# Antibody Fv substitutions at the MPN domain of NWMN_1555

## Sequences and site

Target, the MPN domain of the Staphylococcus aureus UPF0758 protein NWMN_1555: KITQPSDVADYMIPTMKDLTQEHFVILLLNSKNVVIKETCVFKGTLNSSIVHPREIFSIAVRENANAIIAVHNHPSGDVTPSQEDIITTMRLKECGLILGIDLLDHIIIGDNRFTSLVEAGYF

Starting antibody Fv: VH: QVQLQQSGPRLVRPSQTLSLTCAISGDPVNAKGSYWSWIRQSPSRGLEWLGRTYAYGGGSNDYAVSVKSRITVNPDTSRNQFTLQLNSVTPEDTALYYCARTYDYINYFNIWGQGTLVTVSS VL: QSALTQPASVSGSPGQSITISCTGTSSNIGYSDSVSWYQQHPDKAPKVLLYEVNKRASGVSSRFSGSKSGNTASLTISGLQAEDQADYHCSSEAEDEPYVFGGGTKLTVL

Here is the predicted structure of the unmutated complex.
Amino acid sequence: KITQPSDVADYMIPTMKDLTQEHFVILLLNSKNVVIKETCVFKGTLNSSIVHPREIFSIAVRENANAIIAVHNHPSGDVTPSQEDIITTMRLKECGLILGIDLLDHIIIGDNRFTSLVEAGYF
Amino acid sequence: QVQLQQSGPRLVRPSQTLSLTCAISGDPVNAKGSYWSWIRQSPSRGLEWLGRTYAYGGGSNDYAVSVKSRITVNPDTSRNQFTLQLNSVTPEDTALYYCARTYDYINYFNIWGQGTLVTVSS
Amino acid sequence: QSALTQPASVSGSPGQSITISCTGTSSNIGYSDSVSWYQQHPDKAPKVLLYEVNKRASGVSSRFSGSKSGNTASLTISGLQAEDQADYHCSSEAEDEPYVFGGGTKLTVL
């Protein structure tokens, strides 16, 4: 069950902190905020044209997700969001609001650190 | 980035209504999961939560017991802001007033306005 | 009167550990684990350090830790540094209000 950003970080840091490429992962949550599916939707440099809401939300609809959380790592260890990270996040948030499958947060993983874009006030 | 910008008068006479505005950028005032609060701070009482509005759906408000009879918090979706109205003020209402957000996913105040010092005196 | 009681001030030397208490009742601190701690430097808005008693907000040093026993919550700062000099506020959910605050504690680093 996910109730705050550190729950996501604790869950994902062990598997993502040492990756040499960016991996963009979506956690699908049910109405009780329990992760029902984890899926990696992209590997490589994040680009808003590559991470498309249609792909993400088609999976979320098929899995009957109530909400999603986006997670990706920065191999450099720097957890500062890039402009592309912010653009992608806002597109997913907007689409989620329309579809009723809300984007709760976007977590950036670095060297045993994380940034929550919601906590940092990006959305 | 979500930001909160406060405005309103710095001096209010006793018995009048204190009115403050908090303009929101980067998030709609009626965003699902976003709760918008007023909090004040004085040397004698420290931080004091006054009330909040949740403007999603049919909307709802919660107010602190100590001010419940005098307070109104209103969202305004057309201007993307929310307001504090505190009626019948006394010098005891002199304080530094903040607006702040909580979000359902996180239950602490992660975003604060810059603060507005309001003095209530004759 | 603040709903939660904190010491007015505490002090410590660099490198030491200090603990700030926050005492309430069964209607607030004892009601749930929704206890948060905020750090406030002069002329700045408060910034969250801990929530849910002992969980650190993003970017907060592991030197900050929290605990709760009965109706008392505690914030501990280990390895005290000069920049830790600030006011510290606790908050809690209560039965009849979503948030109540303590009166604040001024931490002085000697």

Antibody residues are labelled VH or VL, and numbering runs sequentially along each chain. All structures and binding changes described here are computed predictions, not experimental observations.

The site combines the target's N-terminal segment with residues toward its C-terminus. In CDR-H3, VH Y105 lies against target Q4, P5, I69 and L104 and hydrogen-bonds to target D105, while VH I106, Y108 and N110 together engage the helix carrying target V118 and E119. The first VH residues meet the target's tail, G121 to F123, and VL contacts target Q4, S6, D7 and E119. Each mutant is built on the current lead, initially the starting Fv, and compared with it.

## CDR-H3 and its surroundings

VH N110→D + VL Y51→H is predicted to impair binding and is not kept. In the current lead, VH N110 hydrogen-bonds to the backbone of target V118, and framework residue VL Y51 rests on target Q4 and bonds to target S6. The mutant cannot be placed reliably, so its contacts are unknown. Aspartate lacks asparagine's hydrogen-bond donor and histidine is shorter than tyrosine, so either change could be responsible.

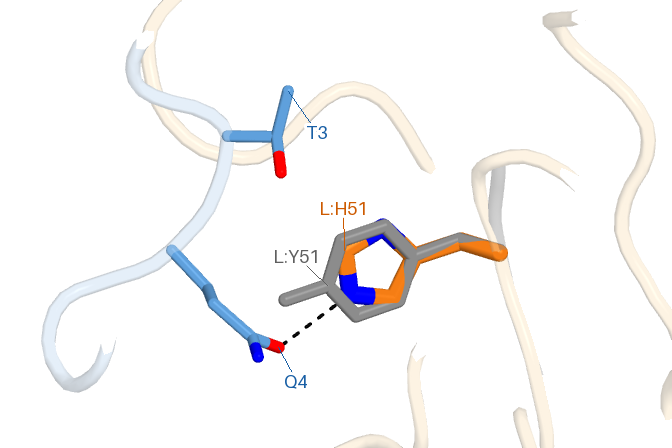
VL Y51→H near target T3 and Q4, with the old binder laid onto the new pose, the old side chain in gray, the new in orange and target residues in blue. Each close-up shows one of several predicted models, with close polar atoms joined by dashes; the description keeps to bonds found in a majority of the models.

VH K32→R + VH Y103→R is predicted to improve binding and becomes the current lead. In CDR-H1, VH K32 only grazes target D102, whereas arginine also brushes target N66 and G100. VH 103 gives up a hydrogen bond to target K93 and contact with target V118, and brings a positive charge near that lysine. These contacts do not explain the gain, and neither substitution can be credited alone.

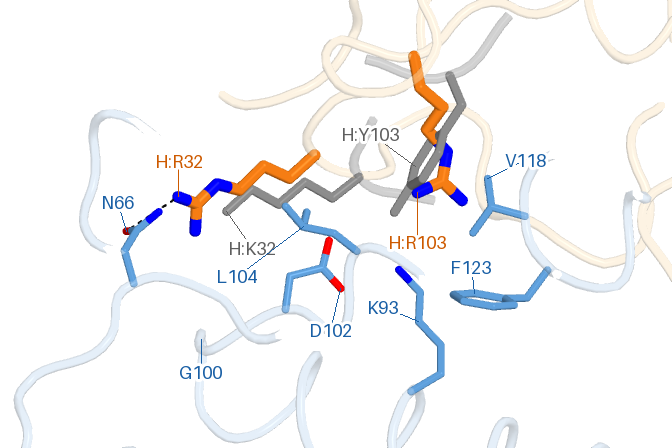
VH Y103→R and VH K32→R with target N66, K93, G100, D102 and V118.

VH I106→Y + VL Y99→V scores far below the current lead. Before the change, VH I106 sits against target P5, V118 and E119, while VL Y99 in CDR-L3 has no stable target contact. No dependable binding mode emerges for the mutant. The added bulk at VH 106 or a loss of internal support from the VL ring could be the cause.

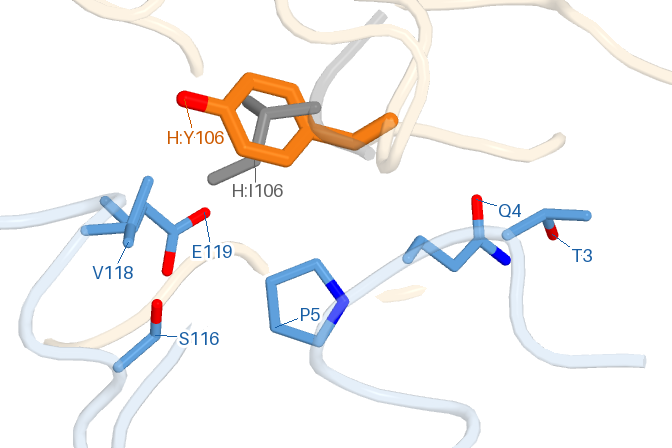
VH I106→Y with target Q4, P5, V118 and E119.

With VH R103→W + VH Y105→I, the modelled interface deteriorates sharply, and the Fv's position becomes uncertain. Tryptophan removes the like charge beside target K93. Isoleucine, however, replaces a ring that touches target I2, Q4, P5 and I69, and has no hydroxyl to bond with target D105. Loss of this tyrosine is a plausible cause, although the bulky tryptophan may contribute.

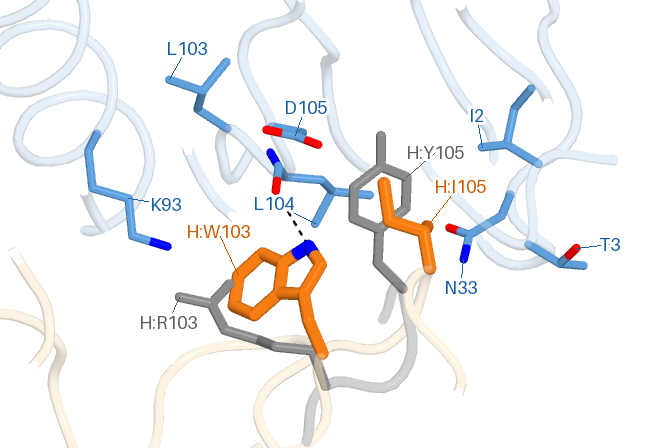
VH Y105→I and VH R103→W with target I2, K93, L104 and D105.

VH I106→Y + VH Y108→F scores above the current lead, and both substitutions are carried forward. VH Y106 keeps only target V118 among the isoleucine's partners. VH F108, lacking a hydroxyl, loses the hydrogen bond to target E119 and only skims it and target P5.

Elsewhere, VH R103 gains a salt bridge to target D102 and VH D104 a hydrogen bond to target N33. VH D27 approaches the like-charged target D102, and VH Q1 and V2 release the target's tail. The benefit may therefore come from a resettling of the interface. Tyrosine is evidently acceptable at VH 106 here, suggesting that its earlier setback involves VL Y99→V or the retained VH Y108.

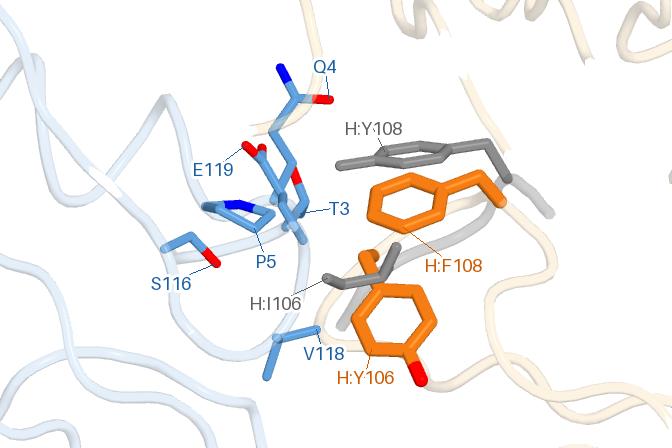
VH I106→Y and VH Y108→F with target P5, S116, V118 and E119.

VH T102→G + VL N28→D is predicted to impair binding severely. Neither original residue, in CDR-H3 and CDR-L1 respectively, touches the target consistently, and the mutant has no trustworthy placement, so contacts offer no explanation. One possibility is that glycine makes CDR-H3 too flexible to hold its neighbouring side chains in position.

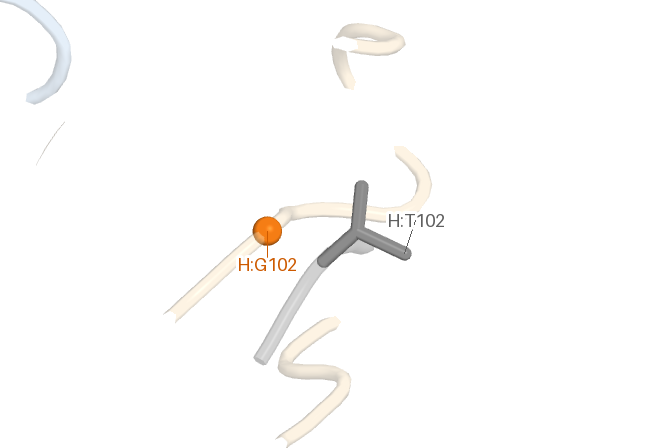
VH T102→G, with no target residue close enough to be drawn.

## The VL side near target E119

VH R103→I + VL Y51→E scores about level with the current lead and is not adopted. Isoleucine sheds both the salt bridge to target D102 and the like-charge pairing with target K93, and just reaches target V118. VL Y51 hydrogen-bonds to target E119 and the backbone of target S6; glutamate loses both bonds, stays against target Q4 and puts a negative charge near target E119. The Fv also shifts, restoring the VH contacts with the target's tail while losing hydrogen bonds to target N33 and Q4. The level result may reflect compensation in this altered pose.

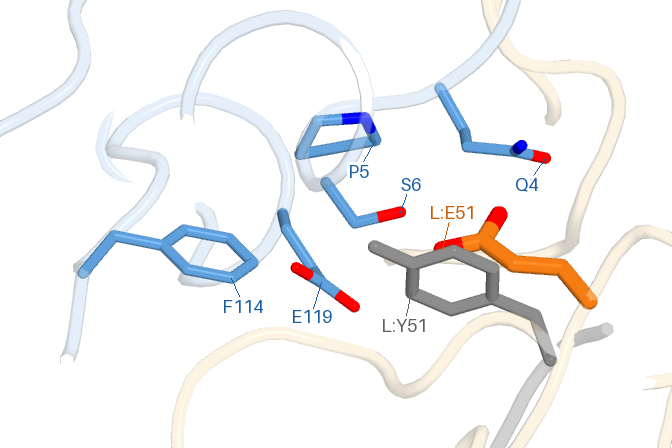
VL Y51→E with target Q4, S6 and E119.

With VL A57→V, the modelled interface improves, and this mutant becomes the current lead. Both alanine and valine at this CDR-L2 position lie against target E119. Because the substitution is made alone, the gain belongs to it. The larger, branched side chain probably fits more closely against the nonpolar stem of the glutamate.

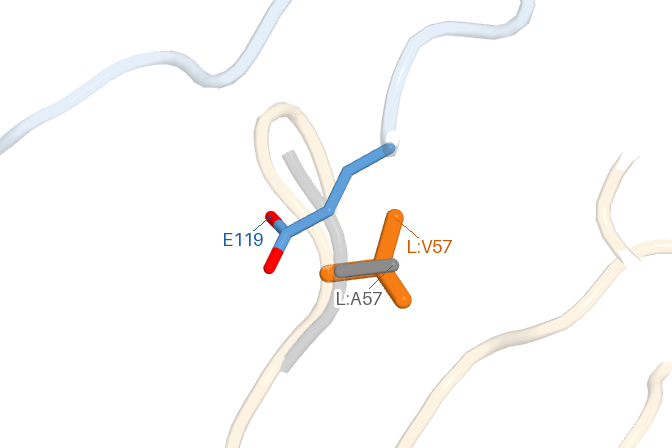
VL A57→V beside target E119.

## CDR-H1, CDR-H2 and the base of CDR-H3

VH G33→N + VH A55→P leaves predicted binding essentially unchanged and is not retained. Asparagine reaches target L104, where glycine has no lasting contact, and VH 55 in CDR-H2 has no steady partner in either form. Hydrogen bonds appear from VH R32 to the backbone of target G100 and from the VH D104 backbone to target N33. VH R101 also comes near the like-charged target K93, which may offset these additions.

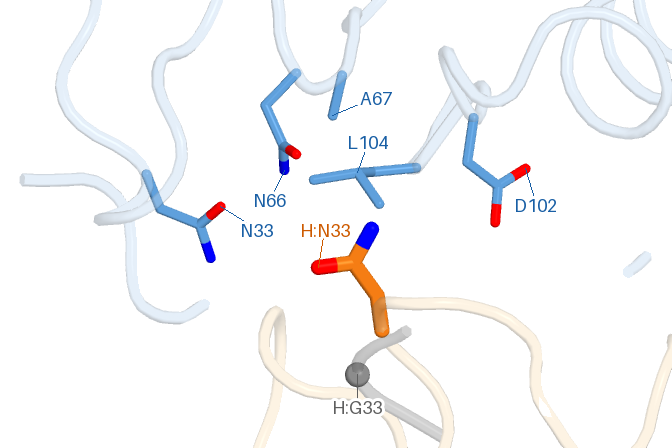
VH G33→N with target N33, N66, D102 and L104.

VH G26→M + VH R101→L scores above the current lead and replaces it. Glycine makes only glancing contact with target K93 and L97, whereas methionine settles against target M90 and K93 on the same helix. Its flexible, nonpolar chain suits another methionine and the aliphatic part of a lysine. VH L101 gives up a faint contact with target F123, and VH R32 gains a hydrogen bond to the backbone of target S31. The methionine packing is the most visible change, but this pair does not isolate its effect.

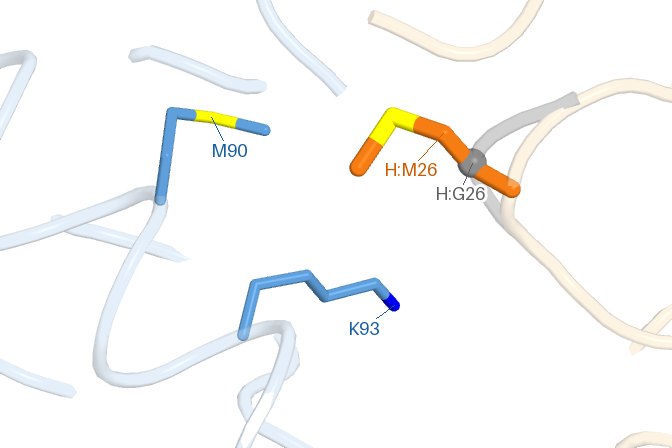
VH G26→M beside target M90 and K93.

With VH M26→G + VH A55→P, the modelled interface holds about steady, and the current lead stays. The methionine packing gives way to light contact with target K93 and L97, and the proline again finds no regular partner. Meanwhile, VH P28 meets target L97, VH Q1 bonds to the backbone of target G121, and VH R32 bonds to target N66. Methionine thus appears dispensable here, perhaps because these contacts compensate.

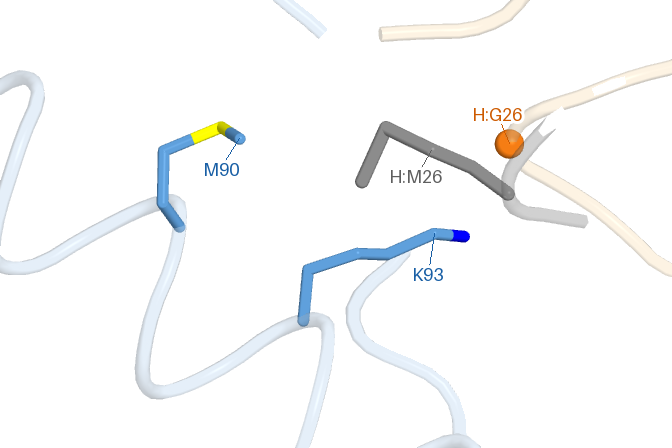
VH M26→G beside target M90 and K93.

VH L101→R scores on a par with the current lead, which keeps its leucine. Arginine restores the marginal contact with target F123. VH R32 switches its hydrogen bonding from target S31 to target N66, and VH D27 is no longer close to target D102. Since VH 26 and VH 101 each tolerate reversion, the earlier gain cannot be assigned firmly to either.

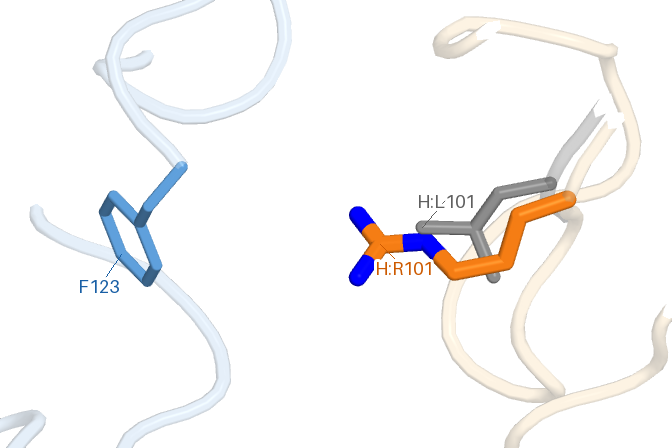
VH L101→R beside target F123.

VH G33→N + VH G58→S is predicted to impair binding greatly. Neither glycine has a persistent target contact, and the mutant complex is too uncertain to interpret. Glycine permits backbone shapes that other residues resist, so a disturbed CDR-H1 or CDR-H2 is possible, although VH N33 is tolerated in an earlier background.

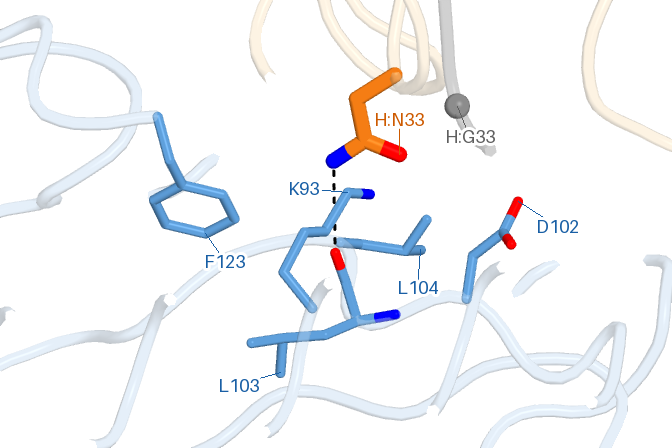
VH G33→N near target K93, D102 and L104, with the old binder laid onto the new pose.

VH G33→N + VH L101→R scores below the current lead. Asparagine again adds contact with target L104, and arginine brushes target F123. VH Q1, P28 and Y105 also gain contacts with target G121, L97 and V8, respectively, so the contacts do not account for the decline. Because VH L101→R alone is neutral, the asparagine is the likely liability in this background.

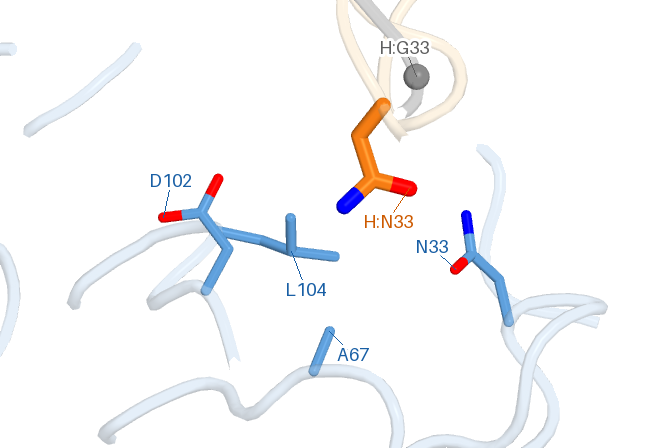
VH G33→N with target N33, A67, D102 and L104.

With VH P28→S + VH G33→N, the modelled interface deteriorates steeply, and the current lead stands. Beforehand, VH P28 only skims target L97 and VH G33 has no stable partner; afterwards, the Fv has no well-defined placement. Replacing a rigid proline and a permissive glycine together may change the shape of CDR-H1.

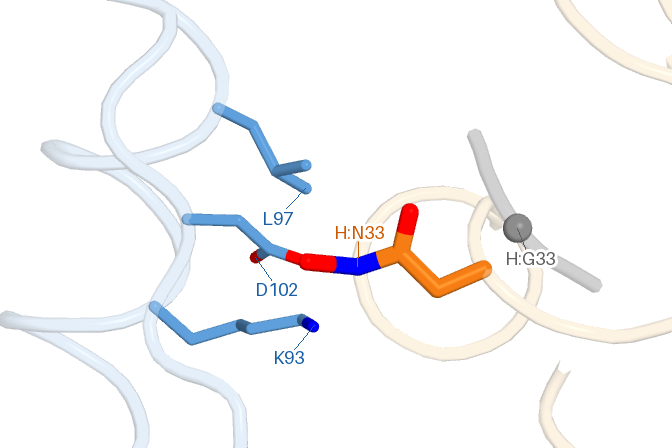
VH G33→N near target K93, L97 and D102, with the old binder laid onto the new pose.

## The whole interface

The best design carries VH G26→M + VH K32→R + VH R101→L + VH Y103→R + VH I106→Y + VH Y108→F + VL A57→V. It scores far above the starting Fv, and its interface is predicted with moderate confidence.

Final sequence: VH: QVQLQQSGPRLVRPSQTLSLTCAISMDPVNARGSYWSWIRQSPSRGLEWLGRTYAYGGGSNDYAVSVKSRITVNPDTSRNQFTLQLNSVTPEDTALYYCALTRDYYNFFNIWGQGTLVTVSS VL: QSALTQPASVSGSPGQSITISCTGTSSNIGYSDSVSWYQQHPDKAPKVLLYEVNKRVSGVSSRFSGSKSGNTASLTISGLQAEDQADYHCSSEAEDEPYVFGGGTKLTVL

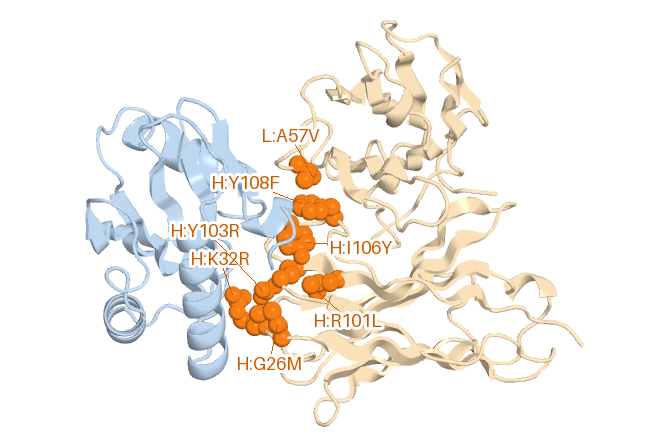
The final complex, with the target in pale blue, the binder in pale orange and side chains that differ from the start as orange spheres.

The predictions favor a tyrosine at VH 105 that spans target I2, Q4, P5, I69 and L104 and bonds to target D105. Around target V118 and E119, they favor VH Y106 paired with F108, and hydrogen-bonding groups at VH N110, VL Y51 and VL S58. A compact hydrophobic valine at VL 57 is the only gain traced to a single substitution. Arginines at VH 32 and 103 are favored as a pair, reaching the backbone of target S31 and the carboxylate of target D102, while acidic VH D27 pairs with target K93. Nonpolar residues at VH 26 and 101 help when introduced together, though neither appears essential.

The predictions argue against combinations that remove VH Y105 or N110. They also call for caution at VH P28, G33, G58 and T102 and VL N28 and Y99. These loop residues have little or no target contact, yet each is replaced in a double mutant with a large predicted loss of binding.